Nanobody design against an actinomycete heme oxygenase

Target, heme oxygenase from Actinomycetes: MTFSATLRTETMDDHQVANGAEFVRVLFDQRLSLAGFAALVAQHYFIYRVLEEATDAMADDPVAGPFASPELRRLPALEQDLAHLYGPEWASIIEPGPATVAYTERLREVAFTWPGGFVAHHYTRYLGDISGGQAVGAVTERQHGIVDHAGTRFYVFDRIPDRKAFKARYHELLNTSPWDEAERERIIEESRIAYRHNAAVFTDLERHLPQYLVAS

Starting binder, a 123-residue nanobody: EVQLVESGGGVVQPGGSLRLSCAASGFLLVVFPMYWYRQAAGIERELIAAISPSDKTNYVDSVKGRFTISRDNSENTMYLQMNSLRAEDTGLYYCARPKSVNPFDDSPSPLIWGQGTLVTVSS

A model of the two together, with the target as the first chain:
Amino acid sequence: MTFSATLRTETMDDHQVANGAEFVRVLFDQRLSLAGFAALVAQHYFIYRVLEEATDAMADDPVAGPFASPELRRLPALEQDLAHLYGPEWASIIEPGPATVAYTERLREVAFTWPGGFVAHHYTRYLGDISGGQAVGAVTERQHGIVDHAGTRFYVFDRIPDRKAFKARYHELLNTSPWDEAERERIIEESRIAYRHNAAVFTDLERHLPQYLVAS
Amino acid sequence: EVQLVESGGGVVQPGGSLRLSCAASGFLLVVFPMYWYRQAAGIERELIAAISPSDKTNYVDSVKGRFTISRDNSENTMYLQMNSLRAEDTGLYYCARPKSVNPFDDSPSPLIWGQGTLVTVSS
Repeated sequence: MTFSATLRTETMDDHQVANGAEFVRVLFDQRLSLAGFAALVAQHYFIYRVLEEATDAMADDPVAGPFASPELRRLPALEQDLAHLYGPEWASIIEPGPATVAYTERLREVAFTWPGGFVAHHYTRYLGDISGGQAVGAVTERQHGIVDHAGTRFYVFDRIPDRKAFKARYHELLNTSPWDEAERERIIEESRIAYRHNAAVFTDLERHLPQYLVAS
Repeated sequence: EVQLVESGGGVVQPGGSLRLSCAASGFLLVVFPMYWYRQAAGIERELIAAISPSDKTNYVDSVKGRFTISRDNSENTMYLQMNSLRAEDTGLYYCARPKSVNPFDDSPSPLIWGQGTLVTVSS
């Protein structure tokens, strides 16, 4: 079994917990208000700001650097989304939740100095965005009558026209990276931690879910 | 370029009706809780109606049953339908938005105000 296949199999339970969050179910049921969607986008901003700082710090690392694809960069799209959703003062309006603070603290702990840790967090965010993000974007746009991706640009990867080919290259990078079995096990465990942080962000938002439901 | 512009005020007899509008620009109105306040001469502004992002509404007792807050997201506009108007409803009517929202803390936020629209109820 390839490393990329093992990584997927060994993190599947943690990934399913995150995808099974009530917040996510409400979104796909088209019961999430635009305010609730905006709250999620705000938490993404804080996470990707740190993750993309780490990407810049790792750009010249011989192991992590090959993963630092500029085509994946999300922060410019998030800033456009927030400016649309909250207006020009968006940066002073939004704040990170406690789970988001914990997630970004973990990113600073591992993703700036440990190439395997960087890849674990990079993989769990960006491959999820490319794979599942289209559905989130599409459902949200359909529910709220969004045109021209206004507020949903985070889910649009203009610079990746062939997502299947991009994911195949990403998996090849995982499978050819110079990690021994001990390092592979550390990367798997950090990826489980990353998915648990993802789930915790949804748990934070769920505490305020009644504020984010559309009226029936 | 955040703006709130109220309109629809005027002179009306007791028992009459008016519909106030609050046109928002520079942000999506549906993302924020929104408020109507009024200010009678010599009195501080008082909150009279609120609508949440989930369209839950609240009213002070003096207007409950007579006033209805609503919004049209496609027009980015909030409304206040005022029926059975009384002399004591006379005043400046303002729409307002909080300056910030924090989904993790319910602390009050300073407000952003419109310019107000005058409602006069007299015979």

The site joins three stretches of the target: Ser33 to Gln43, mostly helical; His84 to Pro98, mixing helix and loop; and Asp204 to Ala215, a helix running into a tail. All structures are computed, and each effect comes from comparing predicted interfaces, not from measurement.

Numbering is sequential along each chain and follows no antibody scheme. Residues are the binder's unless marked as the target's. Each trial is compared with the current lead, and its replacements carry forward only if it takes the lead.

1. Binding is modelled for Lys56Gly with Ser100Lys, which together help greatly. In CDR3, Ser100 rests against target Ile93, whereas the longer, positive Lys100 forms a salt bridge with target Glu95 and a hydrogen bond to the backbone of target Ser92. Val101 gains packing and a backbone hydrogen bond with target Ile93. In CDR2, Gly56 gives up only a faint contact with target Pro210. The contacts point to Lys100, but neither replacement is isolated. This variant becomes the current lead.

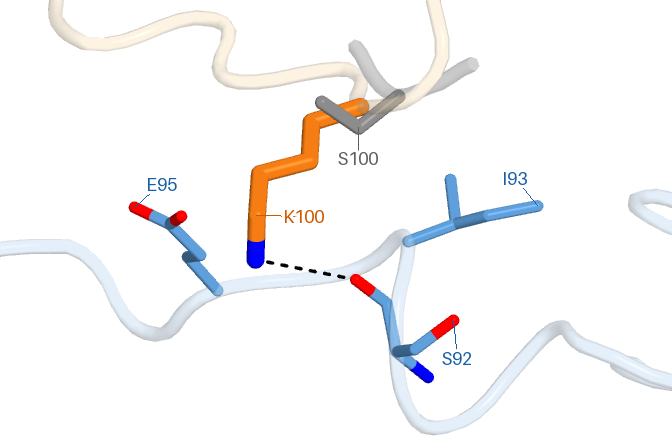
Ser100Lys, with the old side chain gray, the new one orange, and target Ser92, Ile93 and Glu95 blue. Dashes in these pictures mark polar contacts in a single prediction; the description keeps to bonds found in a majority of the models.

2. For binding to the target, Ser54Gly is predicted to be beneficial. Ser54 in CDR2 lies against target Gln211, while Gly54 bonds to it backbone to backbone, perhaps because losing the side chain lets the main chains approach. Pro53 gains contact with target Tyr212, although Pro103 loses its hydrogen bond to target His208. Gly54 joins the current lead.

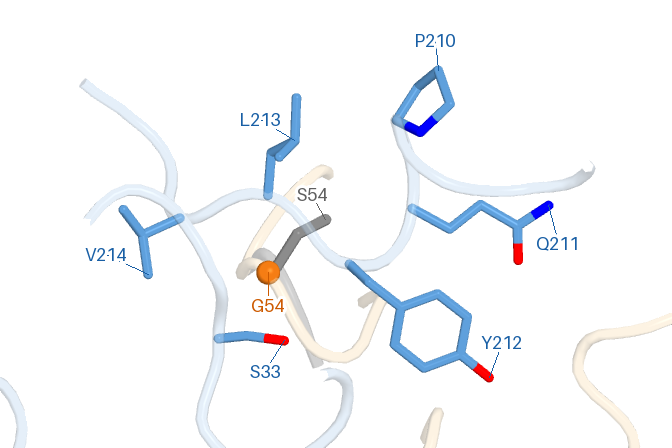
Ser54Gly beside target Pro210, Gln211 and Tyr212.

3. Leu28Asn with Asn102Gly likely disfavors complex formation. In CDR1, Leu28's packing against target His84 gives way to Asn28 hydrogen bonds with the backbone of target His84 and Leu85. Position 102 only grazes target Glu95 either way, but CDR3 loosens nearby: Pro103 leaves target Tyr212, and Phe104 leaves target Gln43 and Gly97.

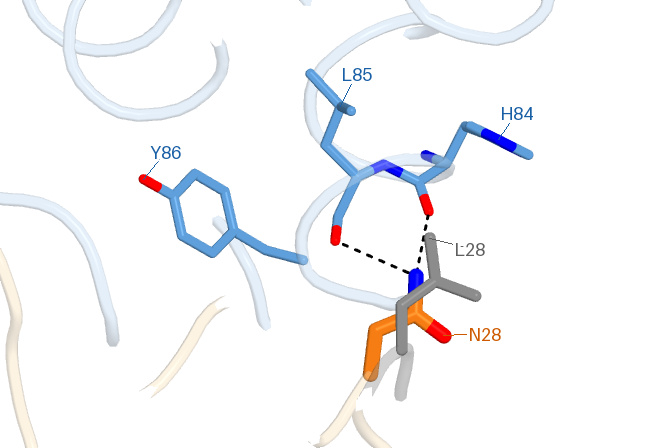
Leu28Asn beside target His84, Leu85 and Tyr86.

4. For the Lys100Gly, Phe104Leu variant, predicted affinity declines sharply. The binder can no longer be placed reliably. Glycine cannot make Lys100's salt bridge, and leucine may be too small to replace the Phe104 ring, which nestles among target Gln43, Pro96, Gly97, Pro98, Asp204 and Leu205.

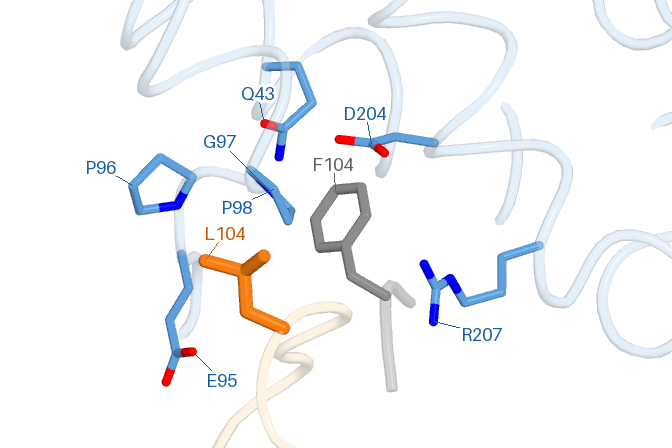
Phe104Leu, laid onto the earlier pose, with target Gln43, Pro98 and Asp204.

5. When Val30Ile and Val101Ile enter the current lead, modelled binding is essentially unchanged. Position 30 still skims target Leu34 and Ala35. Ile101 keeps valine's contacts with target Tyr86 and Ile93, including the backbone bond, so the extra carbons appear to add nothing.

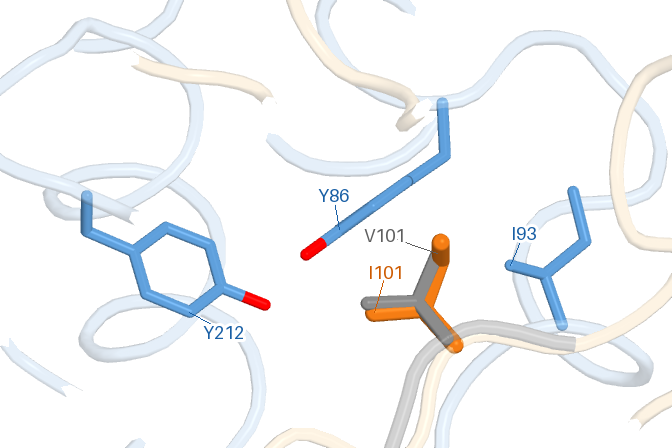
Val101Ile with target Tyr86, Ile93 and Tyr212.

6. Introducing Gly26Leu, Gly54Phe, Arg97Trp and Pro103Phe greatly lowers predicted affinity. No dependable complex emerges. Positions 26 and 97 are marginal contacts in the lead, but Gly54 bonds to target Gln211 and Pro103 sits against target Tyr212. All four replacements add bulk, so crowding is plausible.

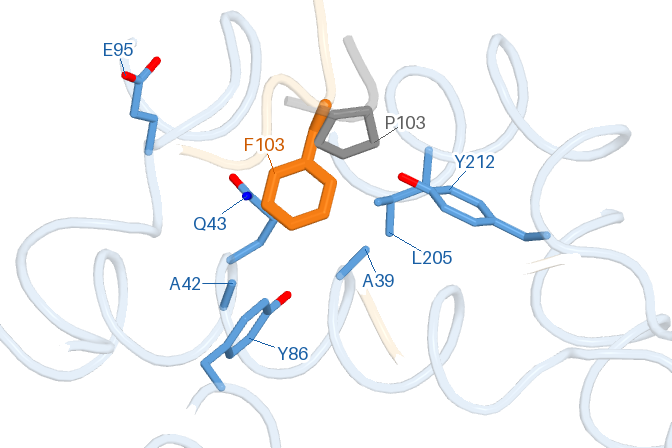
Pro103Phe with target Ala39, Gln43 and Tyr212.

7. Binding is modelled for Asn102Gly alone, which hurts greatly. Asn102 merely brushes target Glu95, and Gly102 target Tyr212, so the effect seems indirect, perhaps through a more flexible CDR3. Lys100 and Gly54 lose their hydrogen bonds to target Ser92 and Gln211, and Asp105 approaches the like charge of target Glu95.

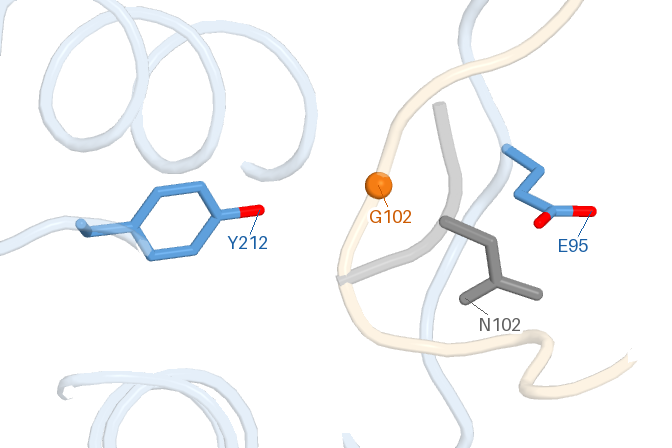
Asn102Gly with target Glu95 and Tyr212.

8. For binding, Gly54Phe with Lys100Trp is predicted to be highly detrimental. The binder's placement becomes uncertain. Tryptophan lacks the charge that pairs Lys100 with target Glu95, and a ring at 54 may obstruct the backbone's approach to target Gln211.

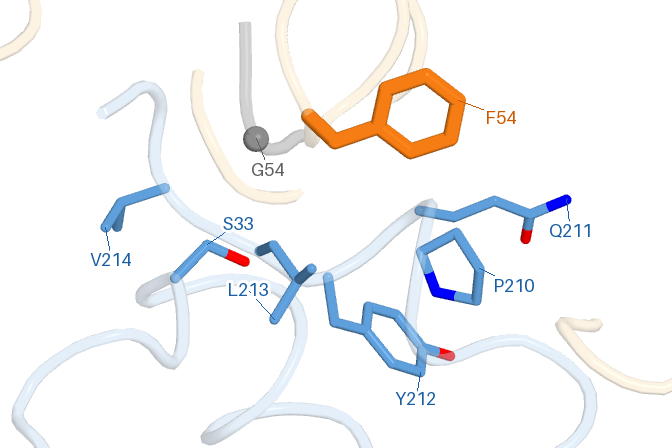
Gly54Phe beside target Pro210, Gln211 and Tyr212.

9. The combination of Gly26Leu, Phe27Trp, Phe104Glu and Asp106Gly likely disfavors complex formation. Glu104 makes a backbone hydrogen bond to target Glu95 but none of phenylalanine's broad packing, suggesting that a carboxylate suits this pocket poorly. Trp27 settles against target Tyr86, Leu26 stays peripheral, and Gly106 drops a faint contact with target His208. Pro53 and Pro103 both lose target Tyr212.

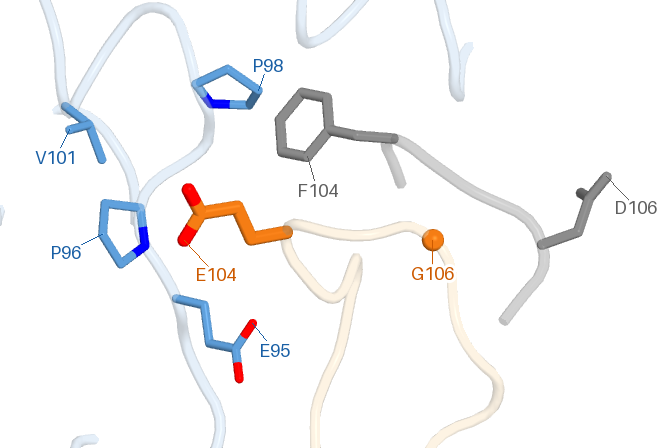
Phe104Glu and Asp106Gly, with the old binder laid onto the new pose, near target Glu95, Pro96 and Pro98.

10. For the Gly54Ile variant, computed affinity declines. Isoleucine presses against target Gln211 and Tyr212 but forfeits the backbone bond to the former. Pro53 loses target Tyr212, and Lys100 its bond to target Ser92. Since serine also trails glycine, this spot appears to favor having no side chain.

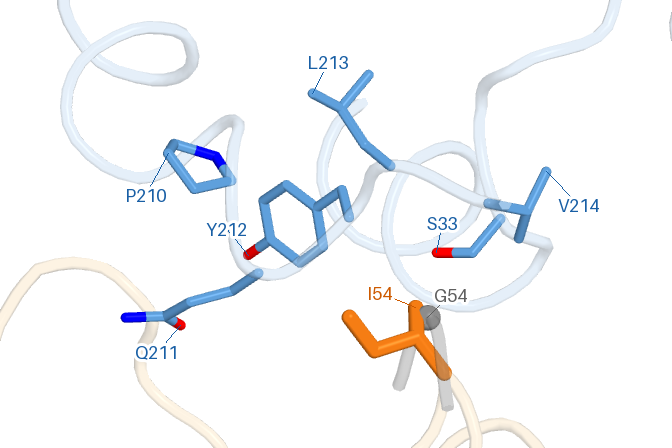
Gly54Ile beside target Gln211 and Tyr212.

11. When Phe32Glu enters the current lead, predicted binding is severely weakened. No reliable arrangement is found. Phe32 in CDR1 covers target Tyr86 and Ile93, and burying a charge against this hydrophobic patch is probably costly.

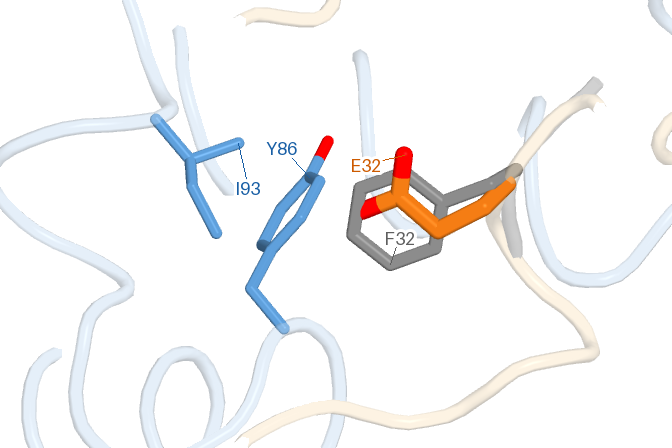
Phe32Glu with target Tyr86 and Ile93.

12. Introducing Phe27Leu and Asp106Asn keeps predicted affinity about level. Leu27 firms up a slight contact with target Tyr86, while position 106 stays at the fringe near target His208. Val31 gains target Ala35, Ala38 and Leu85. The contacts do not explain why this added packing brings no benefit.

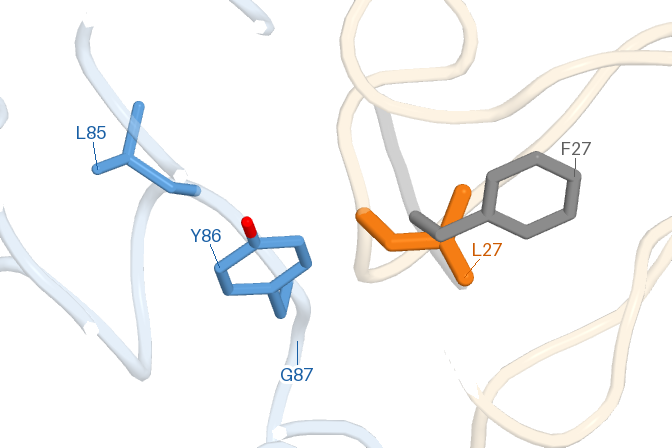
Phe27Leu beside target Leu85, Tyr86 and Gly87.

13. Binding is modelled for Val31Leu, Val101Tyr, Phe104Val and Asp106Ser, which together hurt badly. The complex is too uncertain to read. Val31 and Val101 both meet target Tyr86, where larger residues may not fit, and valine probably underfills the space around Phe104. Asp106 has little contact to lose.

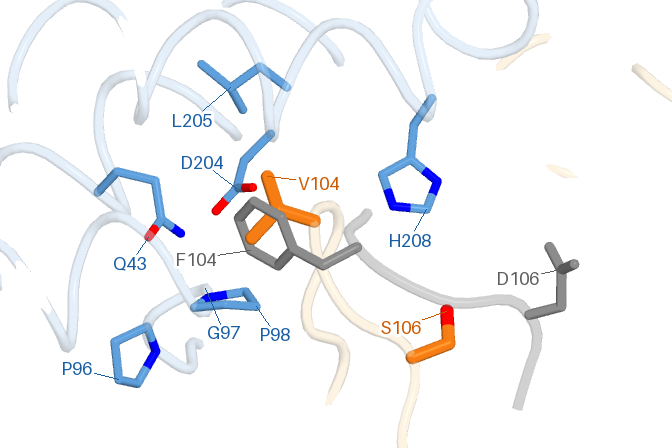
Phe104Val and Asp106Ser with target Gln43, Pro98, Leu205 and His208.

14. For binding, the set Phe27Val, Ser52Asn, Asp55Gly and Val101Ala is predicted to be beneficial. Where Phe27 grazes target Tyr86, Val27 lies against target Glu89 and Ile93. Ala101 gives up packing with target Ile93 but keeps the backbone bond. Asn52 makes fuller contact with target Gln211, and Gly55 just reaches target Ala215. Gly26 and Leu28 gain backbone bonds to target Glu89 and Tyr86, while Leu28, Val31 and Phe32 each shed a packing contact. Smaller side chains may let CDR1 reseat, though no single replacement can be credited. This variant becomes the current lead.

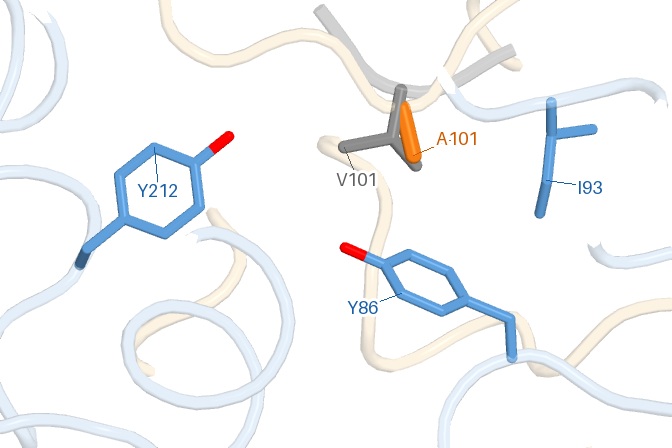
Val101Ala with target Tyr86, Ile93 and Tyr212.

15. Combining Phe32Trp, Pro53Ile, Ala101Tyr and Phe104Gln likely disfavors complex formation strongly. The binder has no trustworthy placement. The first three enlarge residues already touching target Ile93, Tyr212 and Tyr86, respectively, and the fourth swaps a well-packed ring for a polar amide. Any could contribute.

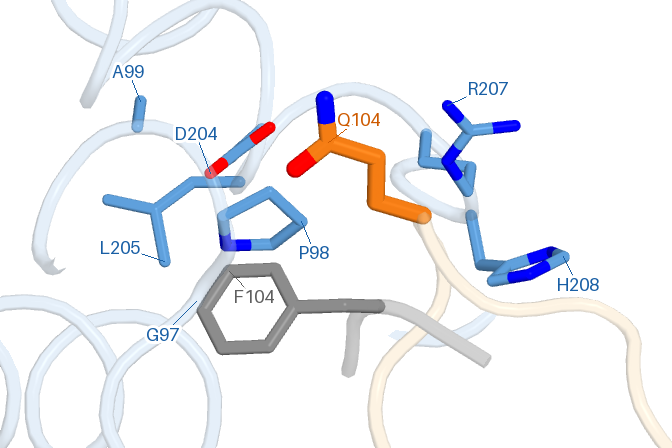
Phe104Gln, laid onto the earlier pose, with target Pro98, Asp204 and Leu205.

16. For the Leu28Val, Gly55Lys variant, expected affinity declines. Val28 keeps leucine's packing and backbone bond with target Tyr86 and adds target Leu85, but Val27 loses target Glu89. Lys55 finds no steady partner, and Gly54 loses a backbone bond to target Ala215. The cost may therefore fall on the neighbors.

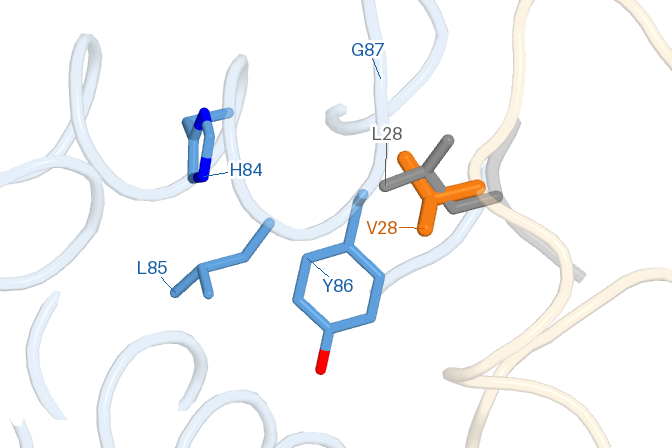
Leu28Val beside target Leu85 and Tyr86.

17. When Gly26Tyr, Phe32Trp, Asn102Lys and Phe104His enter the current lead, modelled binding is much weakened. Trp32 adds contact with target Tyr86, but positions 26 and 28 lose their backbone bonds. Lys102, despite its opposite charge, hardly engages target Glu95, to which Asn102 now hydrogen-bonds in the lead. His104 stays by target Glu95 to Pro98, without phenylalanine's reach to target Gln43, Asp204 and Leu205.

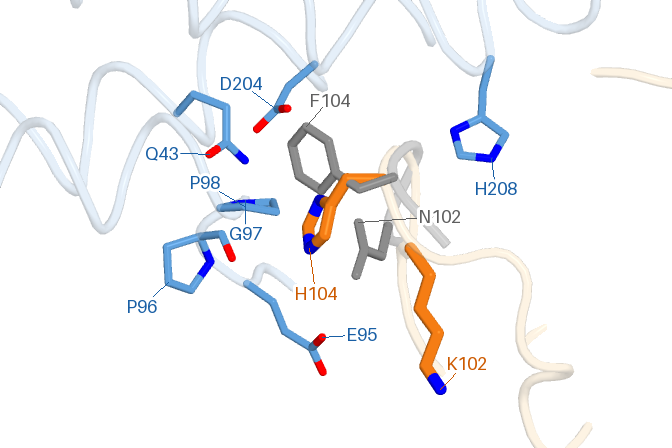
Phe104His and Asn102Lys with target Glu95, Pro98 and Asp204.

18. Introducing Lys100Asn and Phe104His greatly lowers predicted affinity. Asn100 hydrogen-bonds to target Glu95 but lacks lysine's bond to target Ser92. His104 bonds to the backbone of target Glu95 and retains only target Pro98 of the former packing, while Pro103 leaves target Ala39 and Tyr212. The new polar bonds apparently cannot make up for these losses.

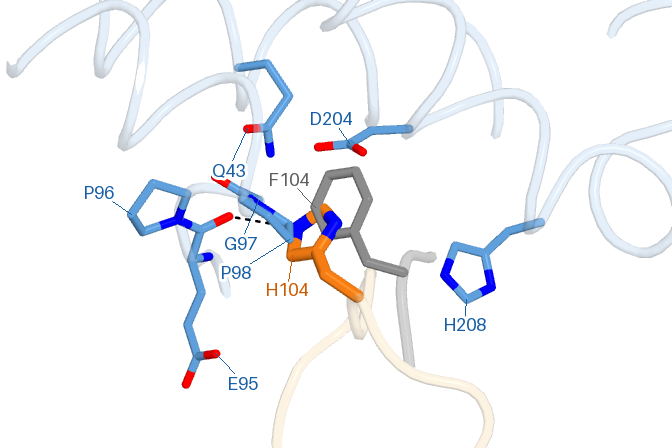
Phe104His with target Gln43, Glu95 and Pro98.

The best design is that of trial 14, predicted to bind far better than the start. It carries Phe27Val, Ser52Asn, Ser54Gly, Asp55Gly, Lys56Gly, Ser100Lys and Val101Ala.

Final sequence: EVQLVESGGGVVQPGGSLRLSCAASGVLLVVFPMYWYRQAAGIERELIAAINPGGGTNYVDSVKGRFTISRDNSENTMYLQMNSLRAEDTGLYYCARPKKANPFDDSPSPLIWGQGTLVTVSS

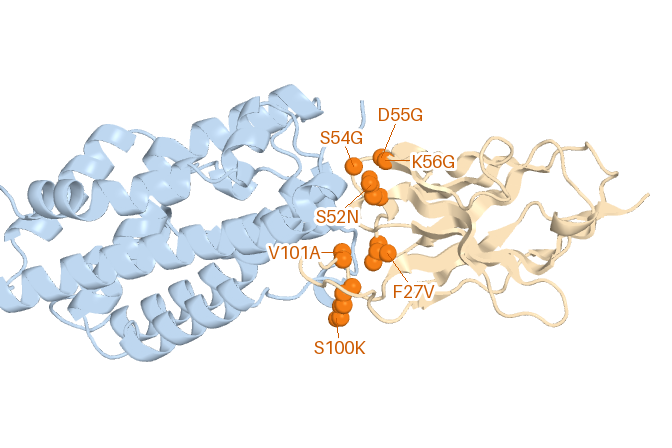
The whole final complex, with the target pale blue, the binder pale orange, and side chains that differ from the start as orange spheres.

The predictions favor a binder that combines hydrophobic anchors with close backbone pairing. In CDR3, they favor phenylalanine at 104, spanning target Gln43, Pro98 and Leu205. Every variant lacking it fares worse, although each carries other replacements too. Beside it, Pro103 meets target Tyr212, Asn102 may hold the loop's shape, and a long, positive Lys100 reaches target Ser92 and Glu95.

Against target Tyr86 and Ile93, the favored side chains are nonpolar: phenylalanine at 32 and aliphatic residues at 27, 28, 31 and 101. Backbone hydrogen bonds from 26, 28, 54 and 101 fasten the loops to the target, with glycine preferred at 54. The predictions argue against bulk at 54, a negative charge at 32 and glycine at 102. With less certainty, they also argue against tyrosine at 101, losing the lysine at 100, and smaller or polar side chains at 104.